User: The target is the chaperone modulatory protein CbpM from Maricaulis. The site spans several helices and a neighboring stretch of loop and strand, and the binder is an antibody Fv, numbered sequentially along each chain.

Target sequence: MSENLTANEIIDAVAALTAERLTTYIEIGIIMPIQGEAGPLFAPVDCARLQLICELEQSHELADEALEMVMSLVDQLHSARADLQALGAAVDAQPVAVREQVLAAWRARRGG

Starting Fv: VH: QITLKESGPTLVKPTQTLTLTCTFSGFSFSTGPIAVSWIRQPPGKALEWLASIRVFDYKRYNPSLKSRLTVTKDTSKNQVVLTMTNMDPVDTATYYCARINRYYFDYWGQGTLVTVSS VL: DIQMTQSPSSLSTSVGDRVTITCRASQDVFGRLAWYQQKPGKAPKLLIYDVYRLQSGVASRFSGSGSGTDFTFTISSLQPEDVATYFCQQSLLSLSTFGQGTKLEIK

Predicted complex (target, then binder):
Amino acid sequence: MSENLTANEIIDAVAALTAERLTTYIEIGIIMPIQGEAGPLFAPVDCARLQLICELEQSHELADEALEMVMSLVDQLHSARADLQALGAAVDAQPVAVREQVLAAWRARRGG
Amino acid sequence: QITLKESGPTLVKPTQTLTLTCTFSGFSFSTGPIAVSWIRQPPGKALEWLASIRVFDYKRYNPSLKSRLTVTKDTSKNQVVLTMTNMDPVDTATYYCARINRYYFDYWGQGTLVTVSS
Amino acid sequence: DIQMTQSPSSLSTSVGDRVTITCRASQDVFGRLAWYQQKPGKAPKLLIYDVYRLQSGVASRFSGSGSGTDFTFTISSLQPEDVATYFCQQSLLSLSTFGQGTKLEIK
């Protein structure tokens, strides 16, 4: 089971991550740890975000605004995908007649 | 129930240092990706964000006021404290503390009016 | 520093009317945008976050849209209790700035 990581653990787990850069990402708000007993704690999703951030910075010299831009676009993409999945599940839970009406309307809006 | 309340002096003389305390309940820095922030509103004017504090000492300050501001917290008392130096009559405003949940201020205190005059 | 400019500064309209308020950022805020309602003598209340997402407990007549630098807040059918000042807010890099507000009144 994946559990939250300490600052030292996440620095060890993410190539190229330093304590100084981690502090910057927290201060500008692209990484949001929670309070643990001995220090900040990072969720597994934070590890994935940090891996992406560090890969981008190794490939490019990015200003903080550009980094926020990329992470906001990633968040918006994940939110849009989650919304689409939730809508699909809600449609799938409907009776066949309602589901078919929705699908027909969907096809019509896509031009045909 | 989430609440925040501002306390401190309501009258301050020019050049003095203002210290305001935000006491909150119903949440802590361990319950999610939150911060506590200070925002002010001069009478009839726009809101102006001042400072935010997150877990431990991770802080963010309004760049135009950074040299005058300090934000600290005491987690054992559920308190966040703002200190603002060299007060001037243009700093007269209602001062709010608010919770940030991720990026936005989802709960606000009632505010405290601080008047700066001789 | 990102400037947030709202239009109009004030608006007077009738109960039941559709209300539209706009907010323009001086640069792209990448969807880090919210709308607040503030009644006289009260603290602001969060209505809309992430451009279009309704805060819990907020009536469905409120909505938001937009992208890039241009954002719109809509009340589909104005109610008497909606008399207030409305503010947009951006939070890029955790450096929040607010619009100057739009005062909404009923004719």

How do they meet?

Reply: The heavy chain mainly covers the target from T23 to P40, while the light chain reaches target I28 and the helical surface running from D64 to D83. All structures and binding outcomes here are computed, not measured.

User: Assume a variant has G to M at heavy-chain position 32 and S to F at light-chain position 94. The glycine grazes target I34, and the serine hydrogen-bonds to the backbone of target I28. Is binding predicted to drop?

Reply: Yes, it is predicted to drop sharply, so the starting design remains the current lead. No reliable pose emerges. Either larger side chain may crowd the interface.

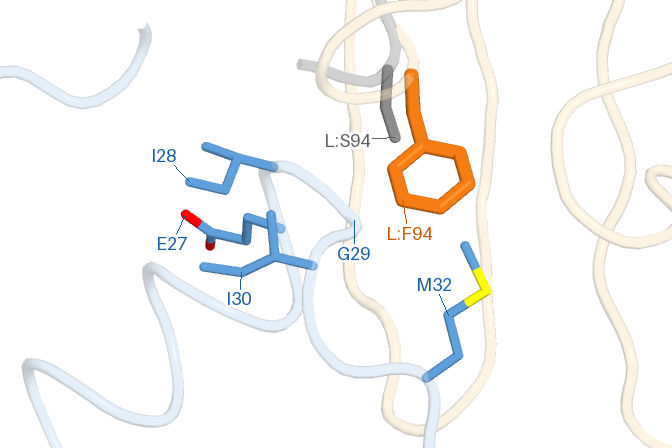
S to F at light-chain position 94, overlaid on the earlier pose, with the old side chain gray, the new one orange, and target residues including I28 and G29 blue. Here and below, any dashes link polar atoms that lie close in one sampled model; the text counts only contacts that most of the models share.

User: Light-chain R32 forms salt bridges with target E68 and D75, and light-chain Y52 skims target D83. Could R to Y at position 32 with Y to V at position 52 give a tighter hold?

Reply: No, the predicted hold is much looser, and the binder's placement is uncertain. Losing a positive charge beside two acidic residues is a plausible cause, though neither edit is isolated.

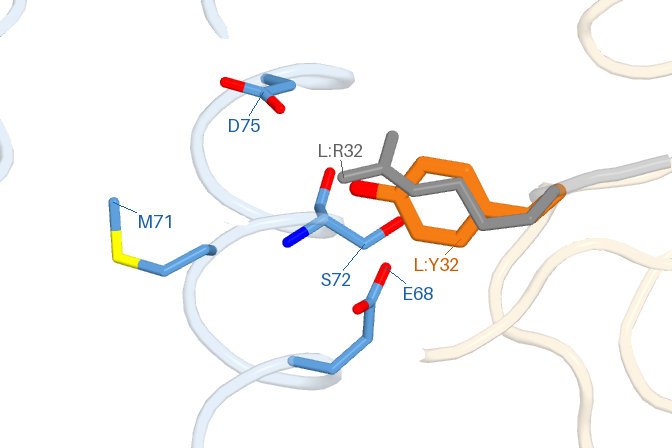
R to Y at light-chain position 32, overlaid near target E68, S72 and D75.

User: Heavy-chain S30 rests against target Q35, and light-chain R53 pairs with target D83. Tell me what S to I at position 30 with R to T at position 53 does to affinity.

Reply: It lowers predicted affinity greatly, leaving no dependable contacts to inspect. Threonine cannot replace the salt bridge, but isoleucine may also suit the polar glutamine poorly.

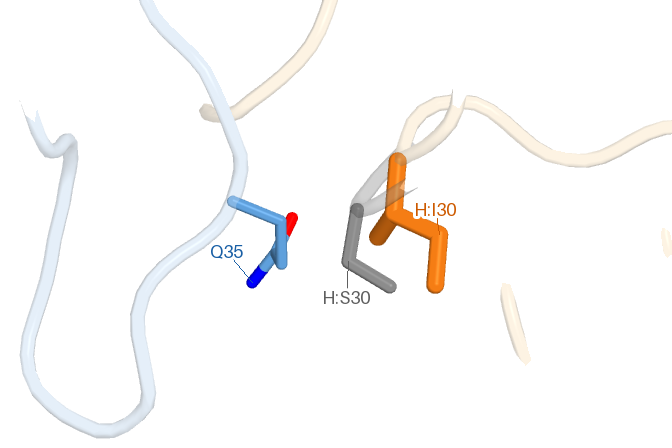
S to I at heavy-chain position 30, beside target Q35.

User: Heavy-chain P33 lies against target M32, and light-chain S94 bonds to target I28's backbone. Does P to R at position 33 with S to P at position 94 strengthen or weaken the complex?

Reply: It strengthens the modelled complex, and both edits enter the current lead. The arginine still meets M32, while the proline gives up the I28 bonds and sits against target E65. The binder shifts, losing some contacts but gaining backbone hydrogen bonds from heavy-chain S30 and G32 to target Q35 and P33, respectively. That pairing may explain the gain, though neither edit can take sole credit.

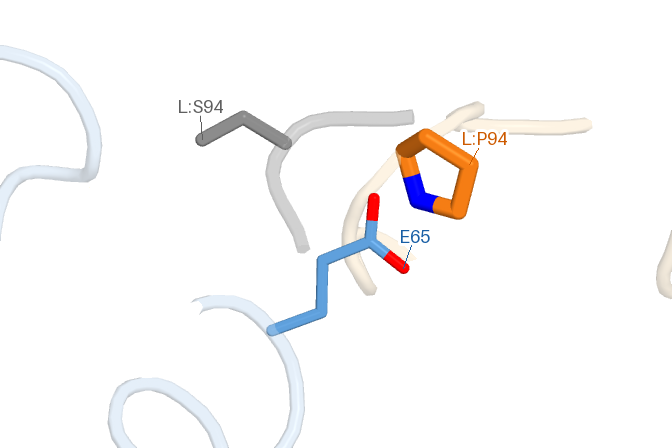
S to P at light-chain position 94, beside target E65.

User: Heavy-chain R102 contacts target M32 and forms a salt bridge with D75, near the target's like-charged R49. Light-chain P94 touches target E65. Predict the direction in which R to G at position 102 with P to S at position 94 shifts affinity.

Reply: Downward; affinity is expected to drop. Serine recovers its bonds to target I28, but glycine hardly reaches M32 and cannot pair with D75. The restored bonds apparently fail to offset the losses.

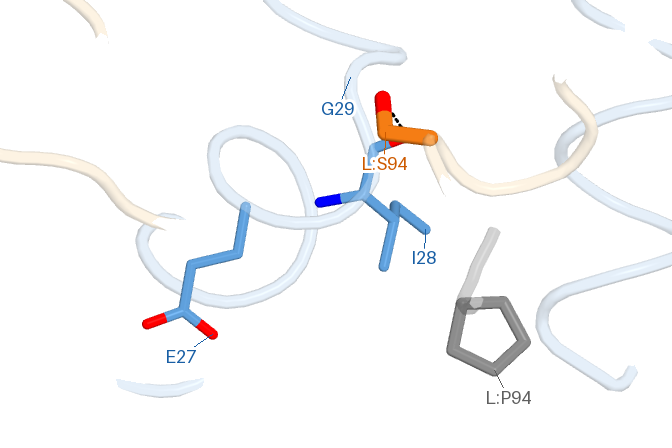
P to S at light-chain position 94, with target E27, I28 and G29.

User: Heavy-chain Y58 lies across target T23, I26 and E27. Where does a variant with Y to F at position 58 stand relative to the current lead?

Reply: Ahead in predicted binding, so it becomes the current lead. Phenylalanine keeps the same neighbors, suggesting that the ring does the packing and the hydroxyl is dispensable. The contacts alone don't explain the improvement.

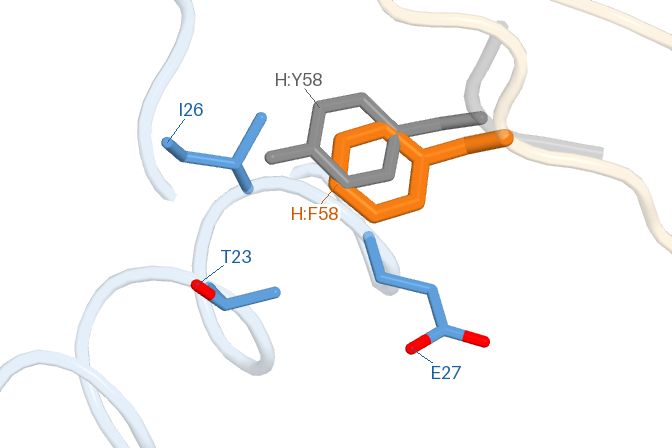
Y to F at heavy-chain position 58, against target T23, I26 and E27.

User: Assume Y to R at heavy-chain position 103, where tyrosine only brushes target E68 and S72. Is binding predicted to drop?

Reply: Yes, a steep drop is predicted, with no trustworthy pose. A nearby glutamate is apparently not enough to favor arginine, and the ring may help shape the binding loops.

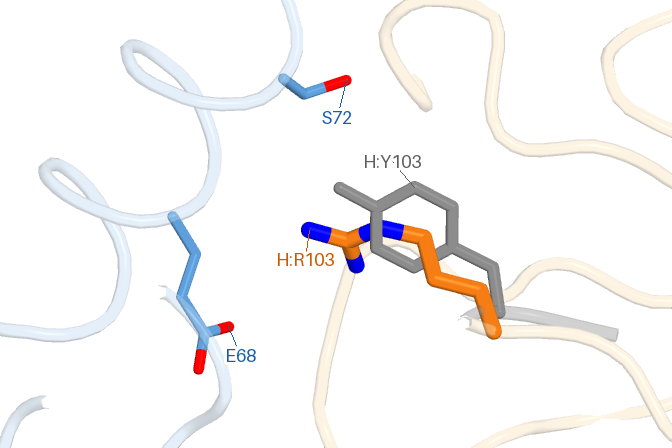
Y to R at heavy-chain position 103, near target E68 and S72.

User: Light-chain R53 forms a salt bridge with target D83, and light-chain P94 meets target E65. Could R to K at position 53 with P to Y at position 94 tighten the hold?

Reply: No, the computed hold is far looser. Lysine keeps the charge but loses the bridge, merely grazing target S79, while tyrosine settles against target I28 and G29. Lysine's shorter reach or rearrangement around the bulky ring could be responsible.

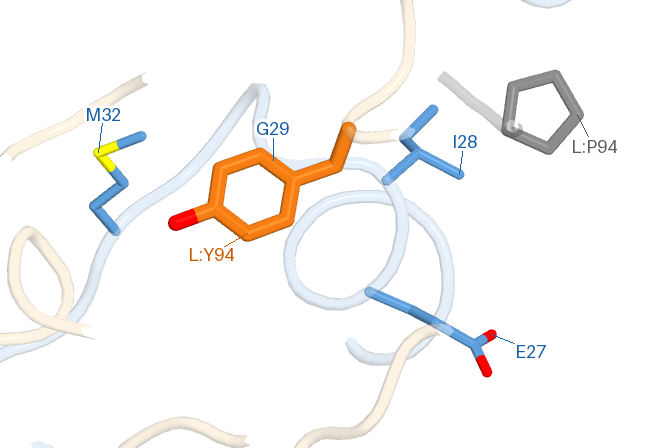
P to Y at light-chain position 94, with target E27, I28, G29 and M32.

User: Heavy-chain R33 and V55 contact target M32 and Q35, respectively. Tell me what R to W at position 33 with V to Y at position 55 does to affinity.

Reply: It lowers predicted affinity substantially. The variant finds no convincing placement, perhaps because one or both rings obstruct the close approach to the target's loop and strand.

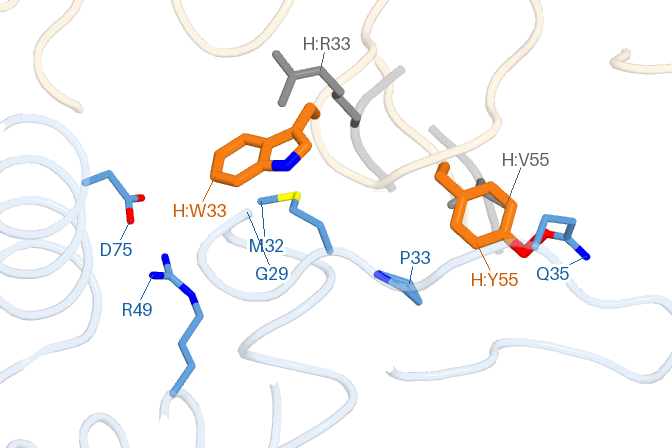
R to W at position 33 and V to Y at position 55 of the heavy chain, near target M32, P33 and Q35.

User: Heavy-chain G32 bonds backbone to backbone with target P33, and light-chain R32 engages target E68 and S72. Does G to D at heavy-chain position 32 with R to Q at light-chain position 32 strengthen or weaken the complex?

Reply: It weakens the predicted complex severely, and the pose is unresolved. Neutral glutamine cannot keep the E68 salt bridge, and aspartate may disturb the backbone pairing. Either could account for the loss.

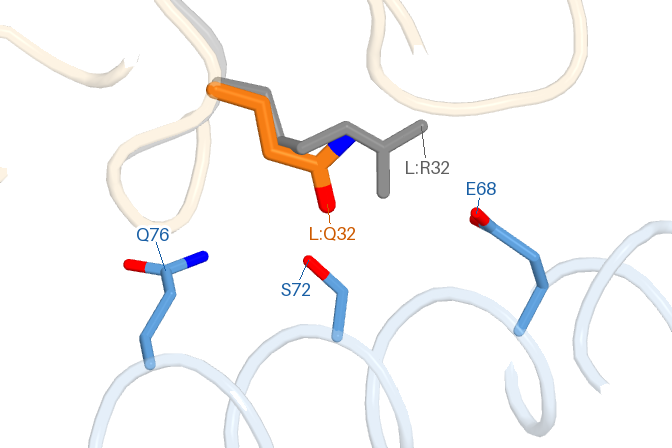
R to Q at light-chain position 32, overlaid near target E68, S72 and Q76.

User: Light-chain L93 leans on target E68. Predict which way L to H at position 93 shifts affinity.

Reply: Downward; affinity is expected to fall a long way, and no clear pose results. Although the neighbor is acidic, this spot seems to prefer leucine's nonpolar shape to a polar ring.

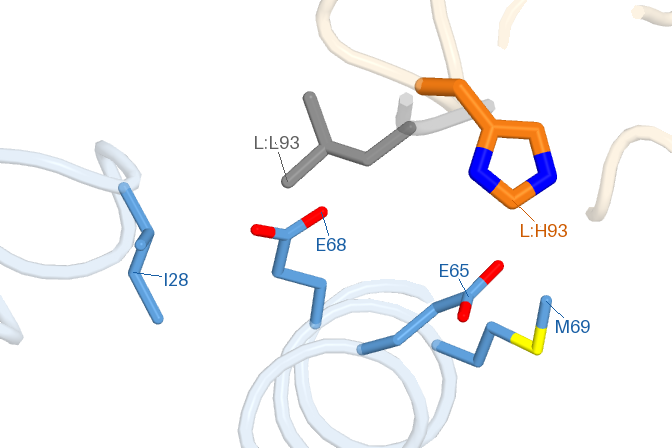
L to H at light-chain position 93, among target I28, E65, E68 and M69.

User: Heavy-chain R33 rests on target M32, while heavy-chain A35 has no consistent target contact. Where does R to N at position 33 with A to D at position 35 stand against the current lead?

Reply: Far behind in predicted binding, without a settled pose. Asparagine may be too short to cover M32, or aspartate may put a disruptive charge at the base of the antibody loop.

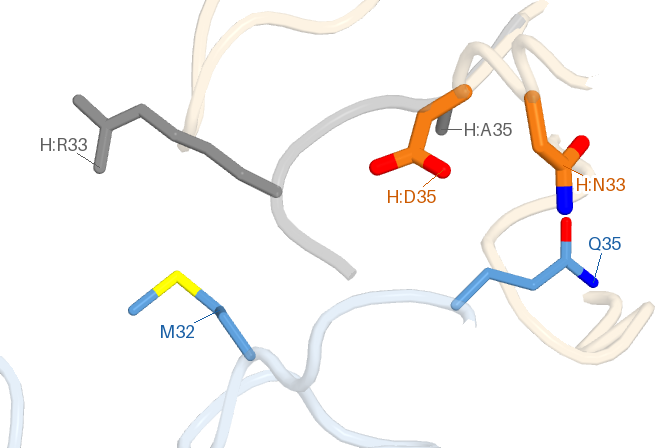
R to N at position 33 and A to D at position 35 of the heavy chain, overlaid near target M32 and Q35.

User: Assume R to T at heavy-chain position 102, replacing the arginine that reaches target M32 and D75. Is binding predicted to drop?

Reply: Yes, it is predicted to drop. Like glycine earlier, threonine loses the D75 salt bridge and scarcely meets M32. This lone edit suggests that arginine's contacts outweigh any repulsion from target R49.

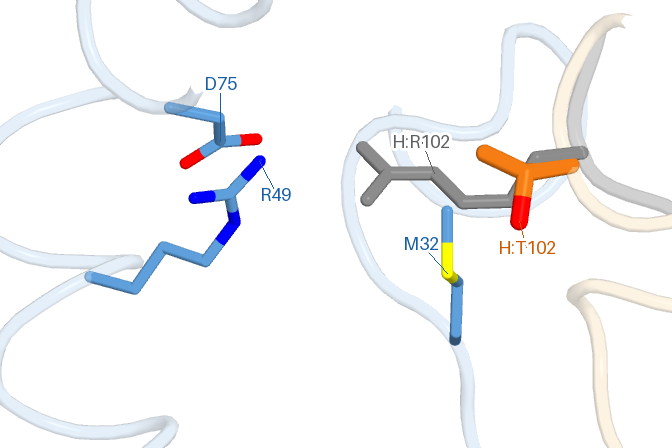
R to T at heavy-chain position 102, with target M32, R49 and D75.

User: Light-chain F30 nestles against target M69 and L73, and its backbone bonds to target Q76. Could F to W at position 30 give a tighter hold?

Reply: No, a much looser hold is predicted, and the new contacts are uncertain. Both residues are aromatic, so tryptophan's larger size or different shape probably fits this hydrophobic patch poorly.

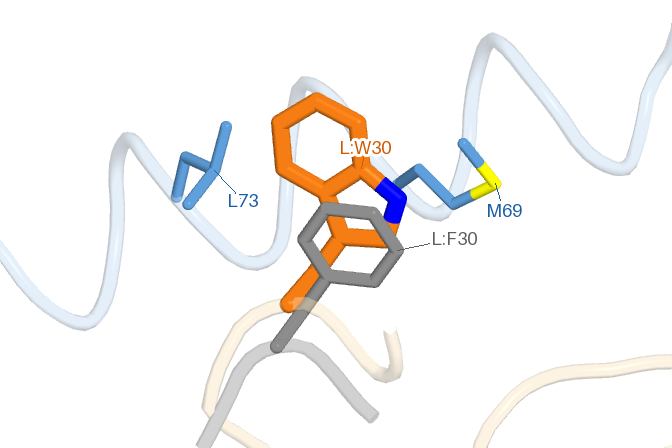
F to W at light-chain position 30, beside target M69 and L73.

User: Heavy-chain T31 lightly touches target P33 and I34, and heavy-chain G32 bonds to that proline's backbone. Tell me what T to V at position 31 with G to R at position 32 does to affinity.

Reply: It lowers computed affinity sharply, with no reliable pose. Methionine, aspartate and now arginine in place of this glycine all accompany large losses. That suggests little tolerance for a side chain, although each comes with another edit.

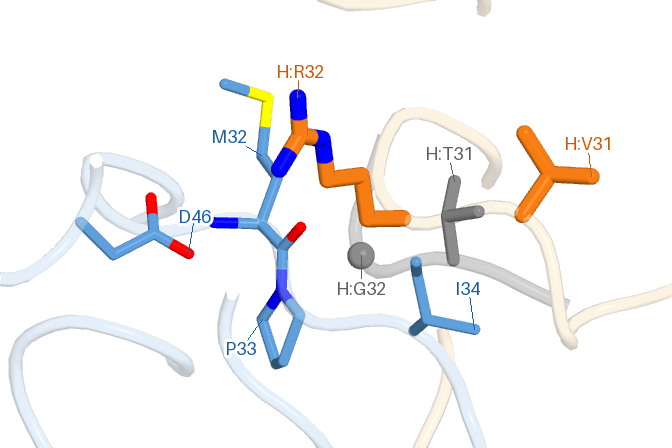
T to V at position 31 and G to R at position 32 of the heavy chain, overlaid near target M32, P33 and I34.

User: Heavy-chain F29 now just brushes target Q35, and heavy-chain S30 bonds to its backbone. Does F to L at position 29 with S to N at position 30 strengthen or weaken the complex?

Reply: It strengthens the predicted complex, and both edits join the current lead. Leucine still brushes Q35 and asparagine keeps the backbone bond, so local contacts don't explain the gain. Heavy-chain Y103 acquires a hydrogen bond to target S72, hinting at an indirect effect of the pair.

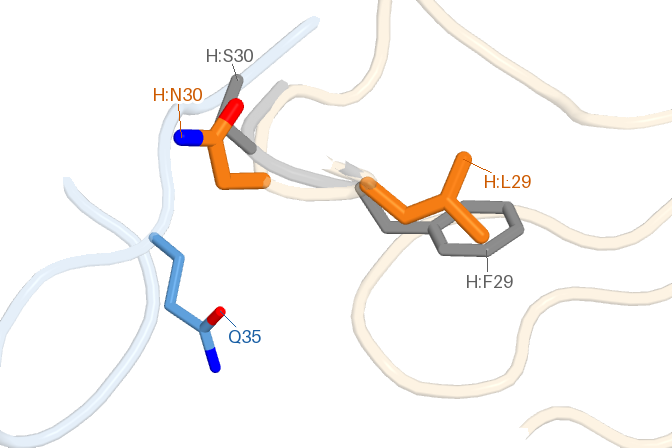
F to L at position 29 and S to N at position 30 of the heavy chain, beside target Q35.

User: Heavy-chain F56 covers target Q35, G39 and P40, and heavy-chain F58 covers target T23, I26 and E27. Predict how F to S at position 56 with F to W at position 58 shifts affinity.

Reply: Downward; predicted affinity falls steeply, and no pose is well supported. Serine probably sacrifices broad packing, while tryptophan may crowd the target helix.

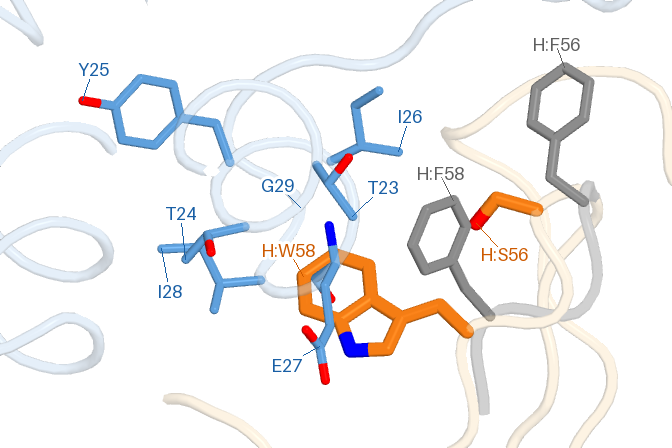
F to S at position 56 and F to W at position 58 of the heavy chain, overlaid with target T23, I26 and E27.

User: Which design is best overall?

Reply: The current lead, which is predicted to bind far better than the start. Its heavy-chain edits are F to L at position 29, S to N at position 30, P to R at position 33 and Y to F at position 58. Its light-chain edit is S to P at position 94.

Final Fv: VH: QITLKESGPTLVKPTQTLTLTCTFSGFSLNTGRIAVSWIRQPPGKALEWLASIRVFDFKRYNPSLKSRLTVTKDTSKNQVVLTMTNMDPVDTATYYCARINRYYFDYWGQGTLVTVSS VL: DIQMTQSPSSLSTSVGDRVTITCRASQDVFGRLAWYQQKPGKAPKLLIYDVYRLQSGVASRFSGSGSGTDFTFTISSLQPEDVATYFCQQSLLPLSTFGQGTKLEIK

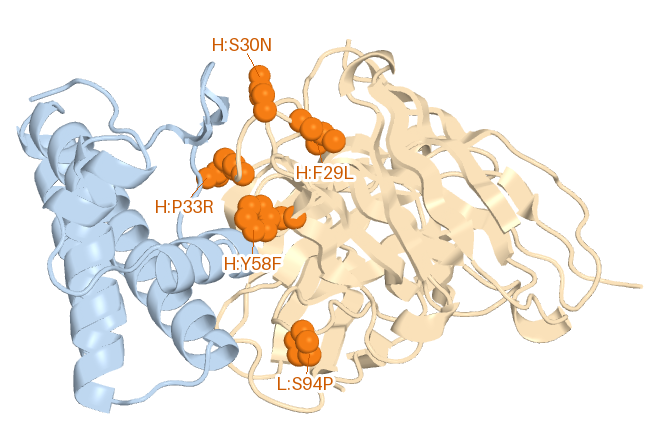
The whole final complex, with the target pale blue, the binder pale orange, and side chains that differ from the start as orange spheres.

User: What does this target want from a binder?

Reply: The predictions favor backbone pairing from heavy-chain N30 and G32 to target Q35 and P33, alongside heavy-chain R33 on target M32 and light-chain P94 on target E65. They favor phenylalanine at heavy-chain positions 56 and 58 and light-chain position 30, with aliphatic packing from heavy-chain V55 and light-chain L93. Arginines at heavy-chain position 102 and light-chain positions 32 and 53 meet target D75, E68 and D83, respectively.

Single edits argue against shortening heavy-chain R102, putting arginine in place of heavy-chain Y103, enlarging light-chain F30 or giving light-chain position 93 a polar ring. Less certainly, paired edits argue against replacing heavy-chain G32 or those light-chain arginines, and against an aromatic ring at light-chain position 94.